# Side-chain swaps in a minibinder for formylmethanofuran dehydrogenase subunit d

The target is formylmethanofuran dehydrogenase subunit d from Methanothrix.

Target sequence: MAVDVKVVTYRDIFQYGAEKMGLHSEEYLRLSASIILDKGDMASLGIAEGGKVLLENELNRIVVNATASADKPHPGLAFMIKSPWSNQLEGDESCPAGASGFRGIRAVVSPSSEGITQMDEILQRLRA

Starting binder sequence: HRDYNLSPEQFRLVEIVVAHLIRQYSKYSRDMTIYAVVDNAKDIFDNPDMVEYARDLAKELLQ

Modelled complex:
Amino acid sequence: MAVDVKVVTYRDIFQYGAEKMGLHSEEYLRLSASIILDKGDMASLGIAEGGKVLLENELNRIVVNATASADKPHPGLAFMIKSPWSNQLEGDESCPAGASGFRGIRAVVSPSSEGITQMDEILQRLRA
Amino acid sequence: HRDYNLSPEQFRLVEIVVAHLIRQYSKYSRDMTIYAVVDNAKDIFDNPDMVEYARDLAKELLQ
Repeated sequence: MAVDVKVVTYRDIFQYGAEKMGLHSEEYLRLSASIILDKGDMASLGIAEGGKVLLENELNRIVVNATASADKPHPGLAFMIKSPWSNQLEGDESCPAGASGFRGIRAVVSPSSEGITQMDEILQRLRA
Repeated sequence: HRDYNLSPEQFRLVEIVVAHLIRQYSKYSRDMTIYAVVDNAKDIFDNPDMVEYARDLAKELLQ
């Protein structure tokens, strides 16, 4: 049970300020450790709204909450806020724009029973 | 209207991304939403015609 996605990251430049949320706050965690998936892709994974998923590629792995997209179908495309969580999977060799004309983070999504990756864990990885 | 040098796939991709971003900014004013869509599009798309289409599409969808 796994789907391949290209993750588009974006910023909420008016509401999403580090000064207002704090790097260890529950609000920052809730917004940042979350992925928005196509409804069809969530059905293929067999997960319900708010279920936990593992995002993994050659660079790293994280566990986040999944939310079903309210948009028209976009299988294979996912959305995340740009944050330390999505950055774990982003490298200098992120998916090149190529013919599509956009860059994204390639990852494999699968259901997870693990706990949501915490900020302290991300910081510890950087020190490894 | 402007001519964009975009494939059908590129048009569809911009439309999906713009619709998603507009939904994320639904509580903001039209001008704030357009600004945020264009700002994000510059980071997401490396093709200038895709960014310009995103701007024009956001303006059209919001009024």

Every structure and every change in binding described here is computed, not measured.

## Step 1: Gln24 to Lys

Gln24, on the binder's first helix, rests against the target's Tyr10 and hydrogen-bonds to it. The Lys variant is predicted to preserve affinity, so the starting design remains the current lead. Lys keeps the packing without the hydrogen bond, which suggests that the bond adds little.

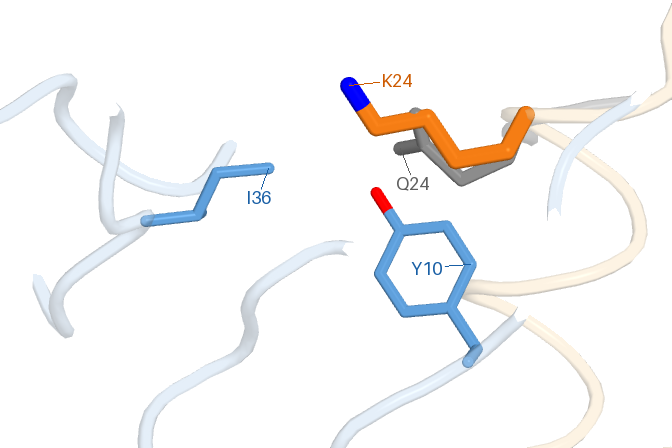
Gln24 to Lys beside target Tyr10 and Ile36, with the old side chain gray, the new one orange and target residues blue. Dashes in these pictures mark polar contacts in a single prediction; only those that persist from model to model count as bonds in the text.

## Step 2: Asp39 to Asn

Asp39, on the binder's second helix, forms a salt bridge with target Arg11. If you swap it for Asn, predicted binding stays put, and the current lead stands. The neutral amide gives up the bridge and lies against target Ile13. Binder Asp43 also pairs with Arg11, which may make this charge dispensable.

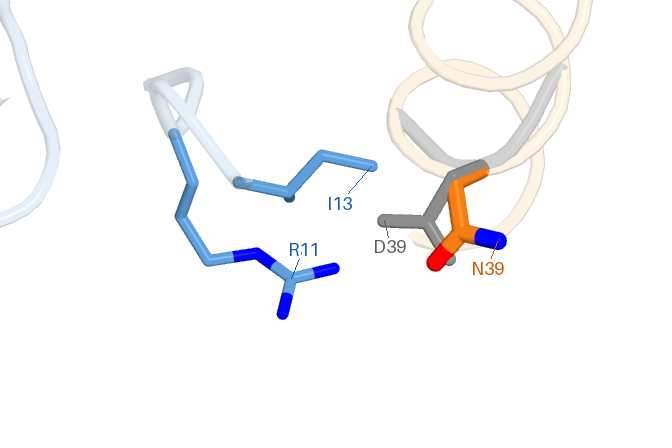
Asp39 to Asn, with target Arg11 and Ile13.

## Step 3: Val17 to Thr and Asn40 to Glu

Binder Val17, on the first helix, touches target Phe79. Binder Asn40, on the second, meets target Tyr10 and hydrogen-bonds to the backbone of target Arg11. In the double variant, the modelled hold on the target is about the same, and neither swap is kept.

Glu40 retains those contacts and adds packing and a salt bridge with Arg11, while Thr17 only grazes target Phe79 and Phe102. A gain at one site may offset a loss at the other.

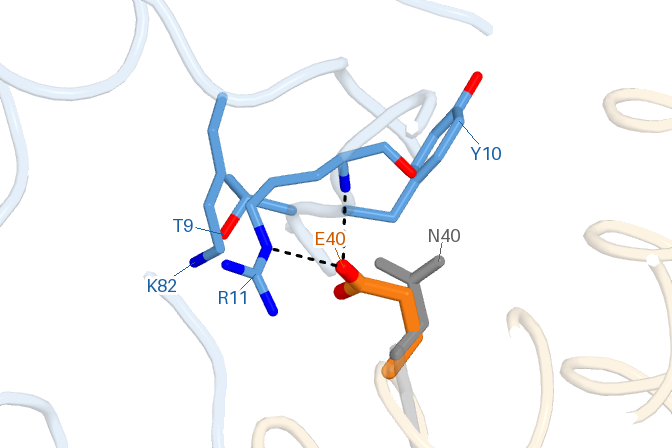
Asn40 to Glu, with target Thr9, Tyr10, Arg11 and Lys82.

## Step 4: His20 to Asp and Lys27 to Tyr

His20, on the binder's first helix, sits among target Tyr10, Ile36 and Phe79 and hydrogen-bonds to target Asp71. Lys27, in the following binder loop, hydrogen-bonds to target Gln15. This pair is predicted to lower affinity sharply and is dropped.

The variant cannot be placed reliably on the target, so its contacts are unknown. A carboxylate among nonpolar side chains and near Asp71 is a plausible cause, though the two swaps cannot be separated.

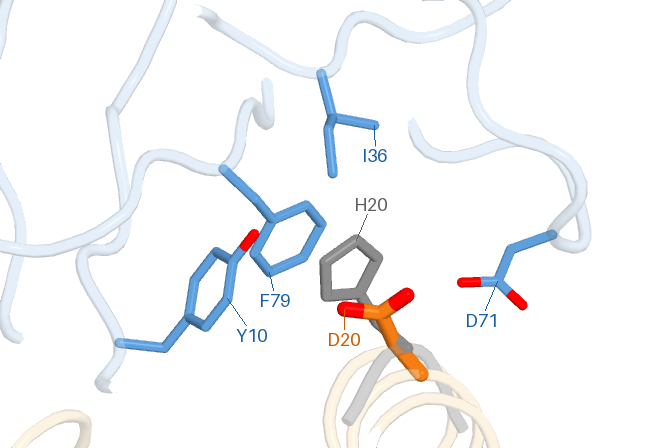
His20 to Asp, with target Tyr10, Ile36, Asp71 and Phe79.

## Step 5: Ile44 to Met

Ile44 ends the binder's second helix, touching target Val8 and Phe102 and sharing a backbone hydrogen bond with target Arg103. If you put Met here, expected binding hardly moves, so Ile stays. Met keeps Val8 and the backbone bond but loses Phe102. A flexible nonpolar chain seems to be an adequate substitute.

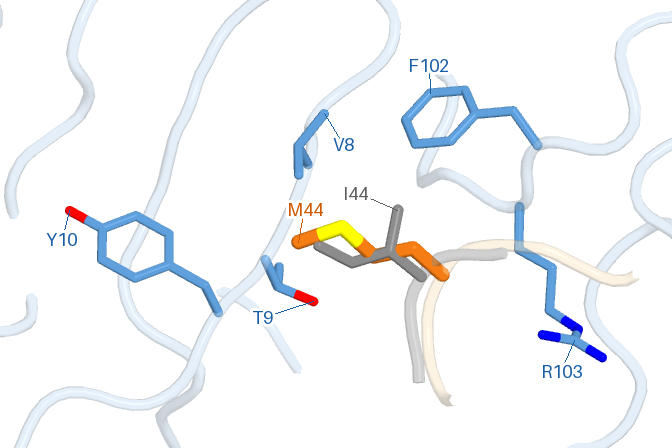
Ile44 to Met, with target Val8, Phe102 and Arg103.

## Step 6: Tyr28 to Phe

Binder loop residue Tyr28 lies against target Asp12, Phe14 and Gln15, hydrogen-bonding to Asp12 and Gln15. In the Phe variant, the computed hold is essentially unchanged, and Tyr is retained.

Without the hydroxyl, the ring trades those contacts for target Ile13, while binder Asp46 gains a salt bridge with target Arg103. The loop's hydrogen bonds appear to be replaceable.

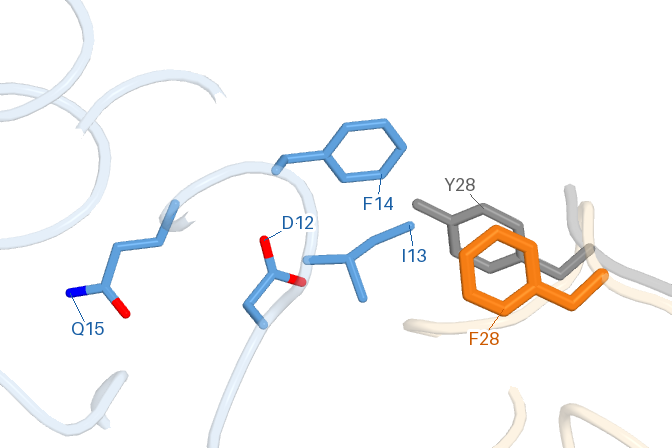
Tyr28 to Phe, with target Asp12, Ile13, Phe14 and Gln15.

## Step 7: Tyr25 to Glu

Tyr25, late in the binder's first helix, hydrogen-bonds to the backbone of target Arg11 and touches target Asp12. The Glu variant is modelled as affinity-preserving and does not displace the current lead.

Glu reaches target Ile13 but brings a negative charge close to Asp12, and nearby hydrogen bonds disappear. New packing by binder Lys27 and Tyr28, on target Phe14 and Ile13 respectively, may help compensate.

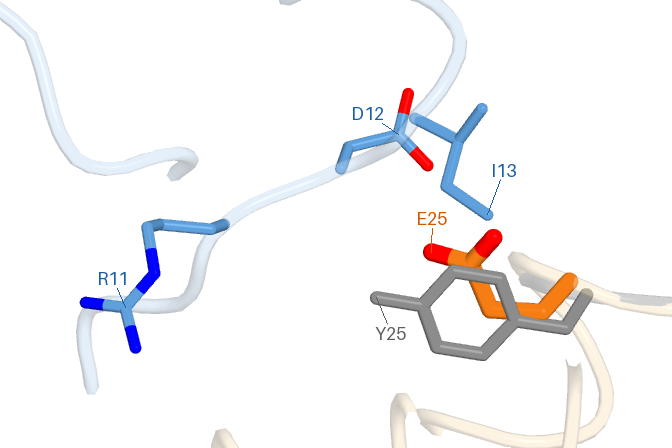
Tyr25 to Glu, with target Arg11, Asp12 and Ile13.

## Step 8: Val17 to Asn and Asp46 to Glu

Binder Val17 rests on target Phe79, and binder loop residue Asp46 shares a backbone hydrogen bond with target Gly101. If you make both swaps, predicted binding falls steeply, so neither is carried forward.

No dependable model of the complex emerges. Asn is more polar than the Thr of step 3 and lacks Val's shape, so it may suit Phe79 poorly, but Glu46 could also be responsible.

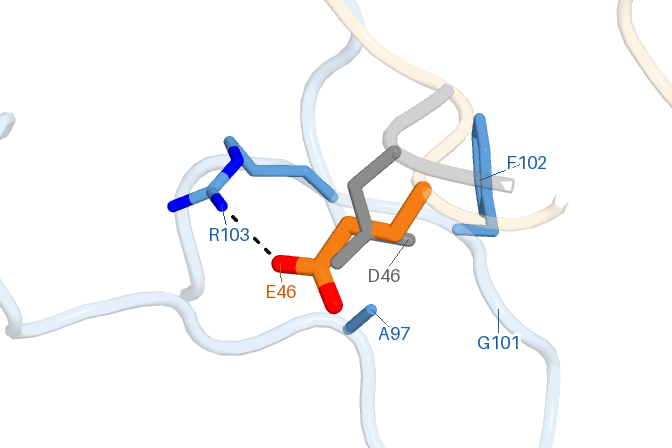
Asp46 to Glu, with target Ala97, Gly101, Phe102 and Arg103.

## Step 9: Ile44 to Tyr

This swap puts an aromatic ring where binder Ile44 meets target Val8 and Phe102. In the Tyr variant, the predicted hold is weaker, and Ile stays.

Tyr keeps those contacts and the backbone bond, and adds packing on target Arg103. Elsewhere, binder Val17 loses target Phe79 and binder His20 loses target Tyr10. The bulky ring may shift the binder enough to loosen its first helix.

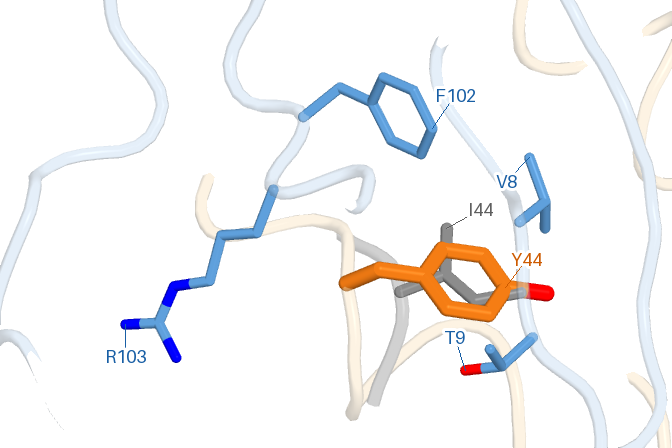
Ile44 to Tyr, with target Val8, Thr9, Phe102 and Arg103.

## Step 10: His20 to Phe

Binder His20 combines packing on target Tyr10, Ile36 and Phe79 with a hydrogen bond to target Asp71. The Phe variant is predicted to enhance affinity and becomes the current lead.

Phe keeps the packing partners and gives up the hydrogen bond. Along the same helix, binder Ile16 gains contact with target Leu77, and binder Arg23 settles against Asp71. A larger, nonpolar ring probably suits this hydrophobic patch well enough to outweigh the lost bond.

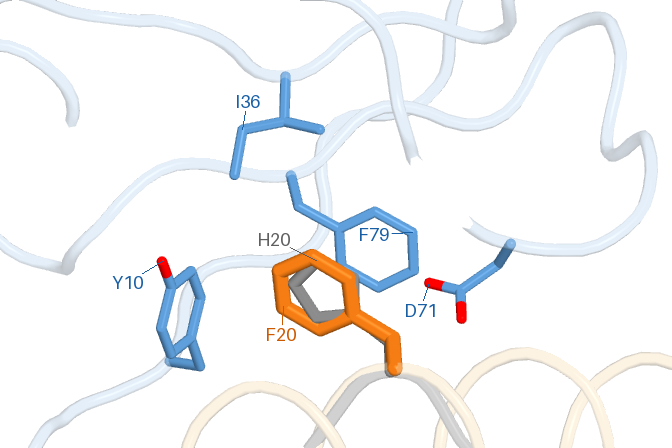
His20 to Phe, with target Tyr10, Ile36, Asp71 and Phe79.

## Step 11: Phe20 to Tyr

The binder's new Phe20 sits against target Tyr10, Ile36 and Phe79. If you add a hydroxyl by swapping it for Tyr, computed binding goes down, so Phe remains.

Tyr keeps the same neighbours and even hydrogen-bonds to Tyr10, but binder Arg23 and Tyr25 lose contacts. The new bond may not repay the cost of taking the hydroxyl out of water and making room for it.

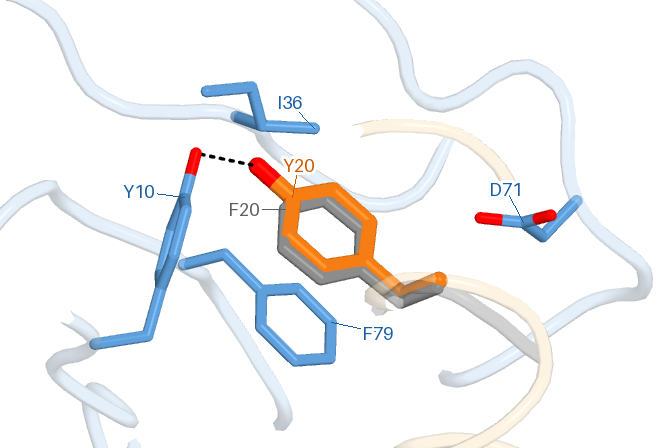
Phe20 to Tyr, with target Tyr10, Ile36, Asp71 and Phe79.

## Step 12: Asp43 to Glu

In the current lead, Asp43 on the second helix has a salt bridge with target Arg11 and a backbone hydrogen bond to target Arg103. With Glu, the modelled hold is much the same, and the swap is set aside. The longer side chain still reaches Arg11, although the Arg103 bond is lost. Keeping the charge pair may be enough.

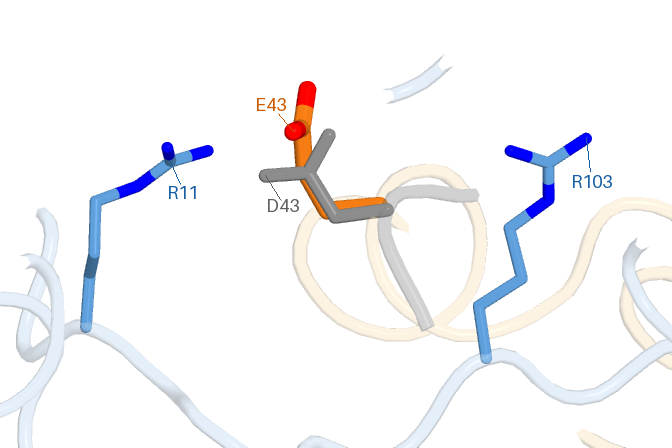
Asp43 to Glu, with target Arg11 and Arg103.

## Step 13: Asp39 to Glu and Asp43 to Glu

Both binder aspartates form salt bridges with target Arg11, and each swap lengthens a side chain by one carbon. The double variant is modelled as affinity-enhancing and becomes the current lead.

Glu39 leaves Arg11 and just brushes target Ile13. Glu43 lies along Arg11, keeping both the salt bridge and the backbone bond to target Arg103. One well-placed acid may serve Arg11 better than two competing ones. Since Glu43 alone makes little difference, the gain seems to need Glu39, either by itself or through the pairing.

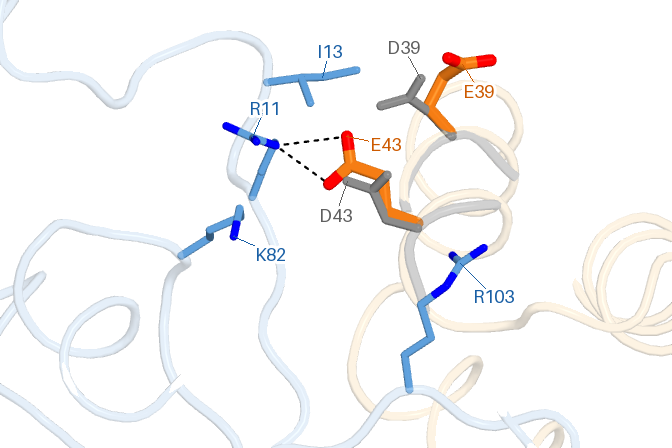
Asp39 to Glu and Asp43 to Glu, with target Arg11, Ile13, Lys82 and Arg103.

## Step 14: Phe20 to His and Thr33 to Ile

Binder Phe20 occupies the patch formed by target Tyr10, Ile36 and Phe79, while Thr33, on the binder's second helix, has no lasting target contact. If you make both swaps, predicted binding drops, and the current lead stands.

His regains its hydrogen bond to target Asp71, and Ile33 likewise makes no lasting contact. Given step 10, the loss of Phe is the likelier cause, though an effect of Ile33 cannot be excluded.

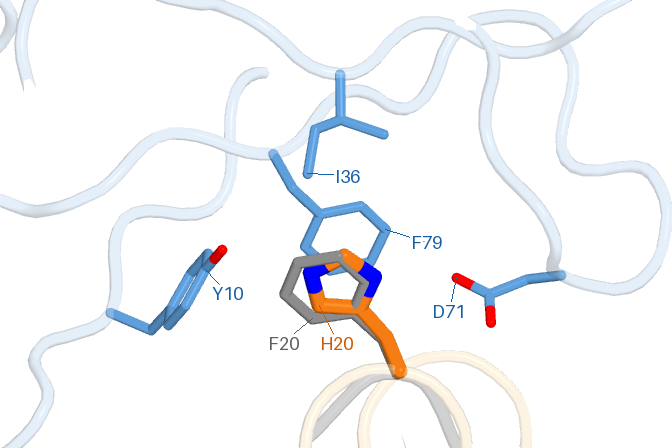
Phe20 to His, with target Tyr10, Ile36, Asp71 and Phe79.

## Step 15: Tyr25 to Phe

In the current lead, Tyr25 hydrogen-bonds to the backbone of target Arg11 and Ile13 and touches target Asp12, Ile13 and Phe14. In the Phe variant, the predicted hold is stronger, making it the current lead.

Phe lies against Arg11 and Asp12 without those bonds, while binder Tyr28 gains packing on Asp12 and binder Glu39 on Ile13. The hydroxyl may cost more in lost hydration than its bonds return, or its removal may let the neighbours settle.

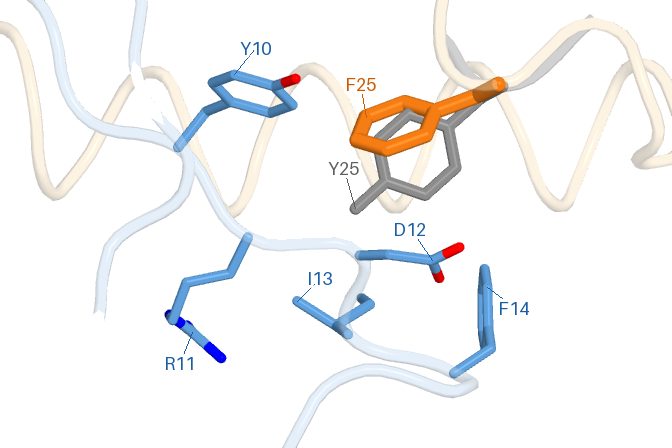
Tyr25 to Phe, with target residues Tyr10 through Phe14.

## Step 16: Ile44 to Tyr

The swap from step 9 is now made in the current lead, where Ile44 still touches target Val8 and Phe102. The variant is predicted to lower affinity greatly and is dropped. Tyr keeps both partners and the backbone bond to target Arg103, so the contacts do not explain the loss. Crowding by the rigid ring is one possibility.

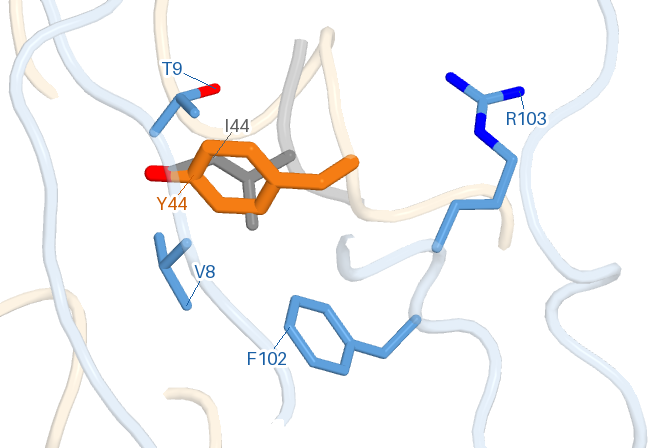
Ile44 to Tyr, with target Val8, Thr9, Phe102 and Arg103.

## The best design and what the predictions favor

The best design is the variant from step 15, carrying His20 to Phe, Tyr25 to Phe, Asp39 to Glu and Asp43 to Glu. It is predicted to bind far better than the starting design, and its interface is modelled with confidence.

Final binder sequence: HRDYNLSPEQFRLVEIVVAFLIRQFSKYSRDMTIYAVVENAKEIFDNPDMVEYARDLAKELLQ

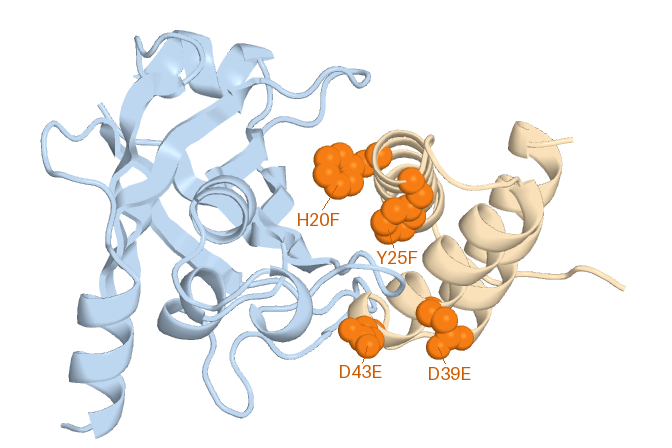
The whole final complex, with the target pale blue, the binder pale orange and the side chains that differ from the start as orange spheres.

The predictions favor a nonpolar face on the binder's first helix, where Leu13, Ile16, Val17, Phe20 and Leu21 cover target Tyr10, Ile36, Leu77 and Phe79. Phe is preferred over His or Tyr at binder position 20, and over Tyr at position 25, even though those alternatives make hydrogen bonds. The polar contacts of binder positions 24 and 28 seem less important.

On the binder's second helix, the predictions favor Glu at both 39 and 43, with Glu43 pairing with target Arg11 and Glu39 resting on target Ile13. Binder position 44, facing target Val8 and Phe102, suits a nonpolar, non-aromatic side chain such as Ile or Met.

The predictions argue against Tyr at binder position 44 and a hydroxyl on the ring at 20. They also strongly disfavor the binder pairs Asp20 with Tyr27 and Asn17 with Glu46, each of which puts a charged or strongly polar group on the first helix's nonpolar face.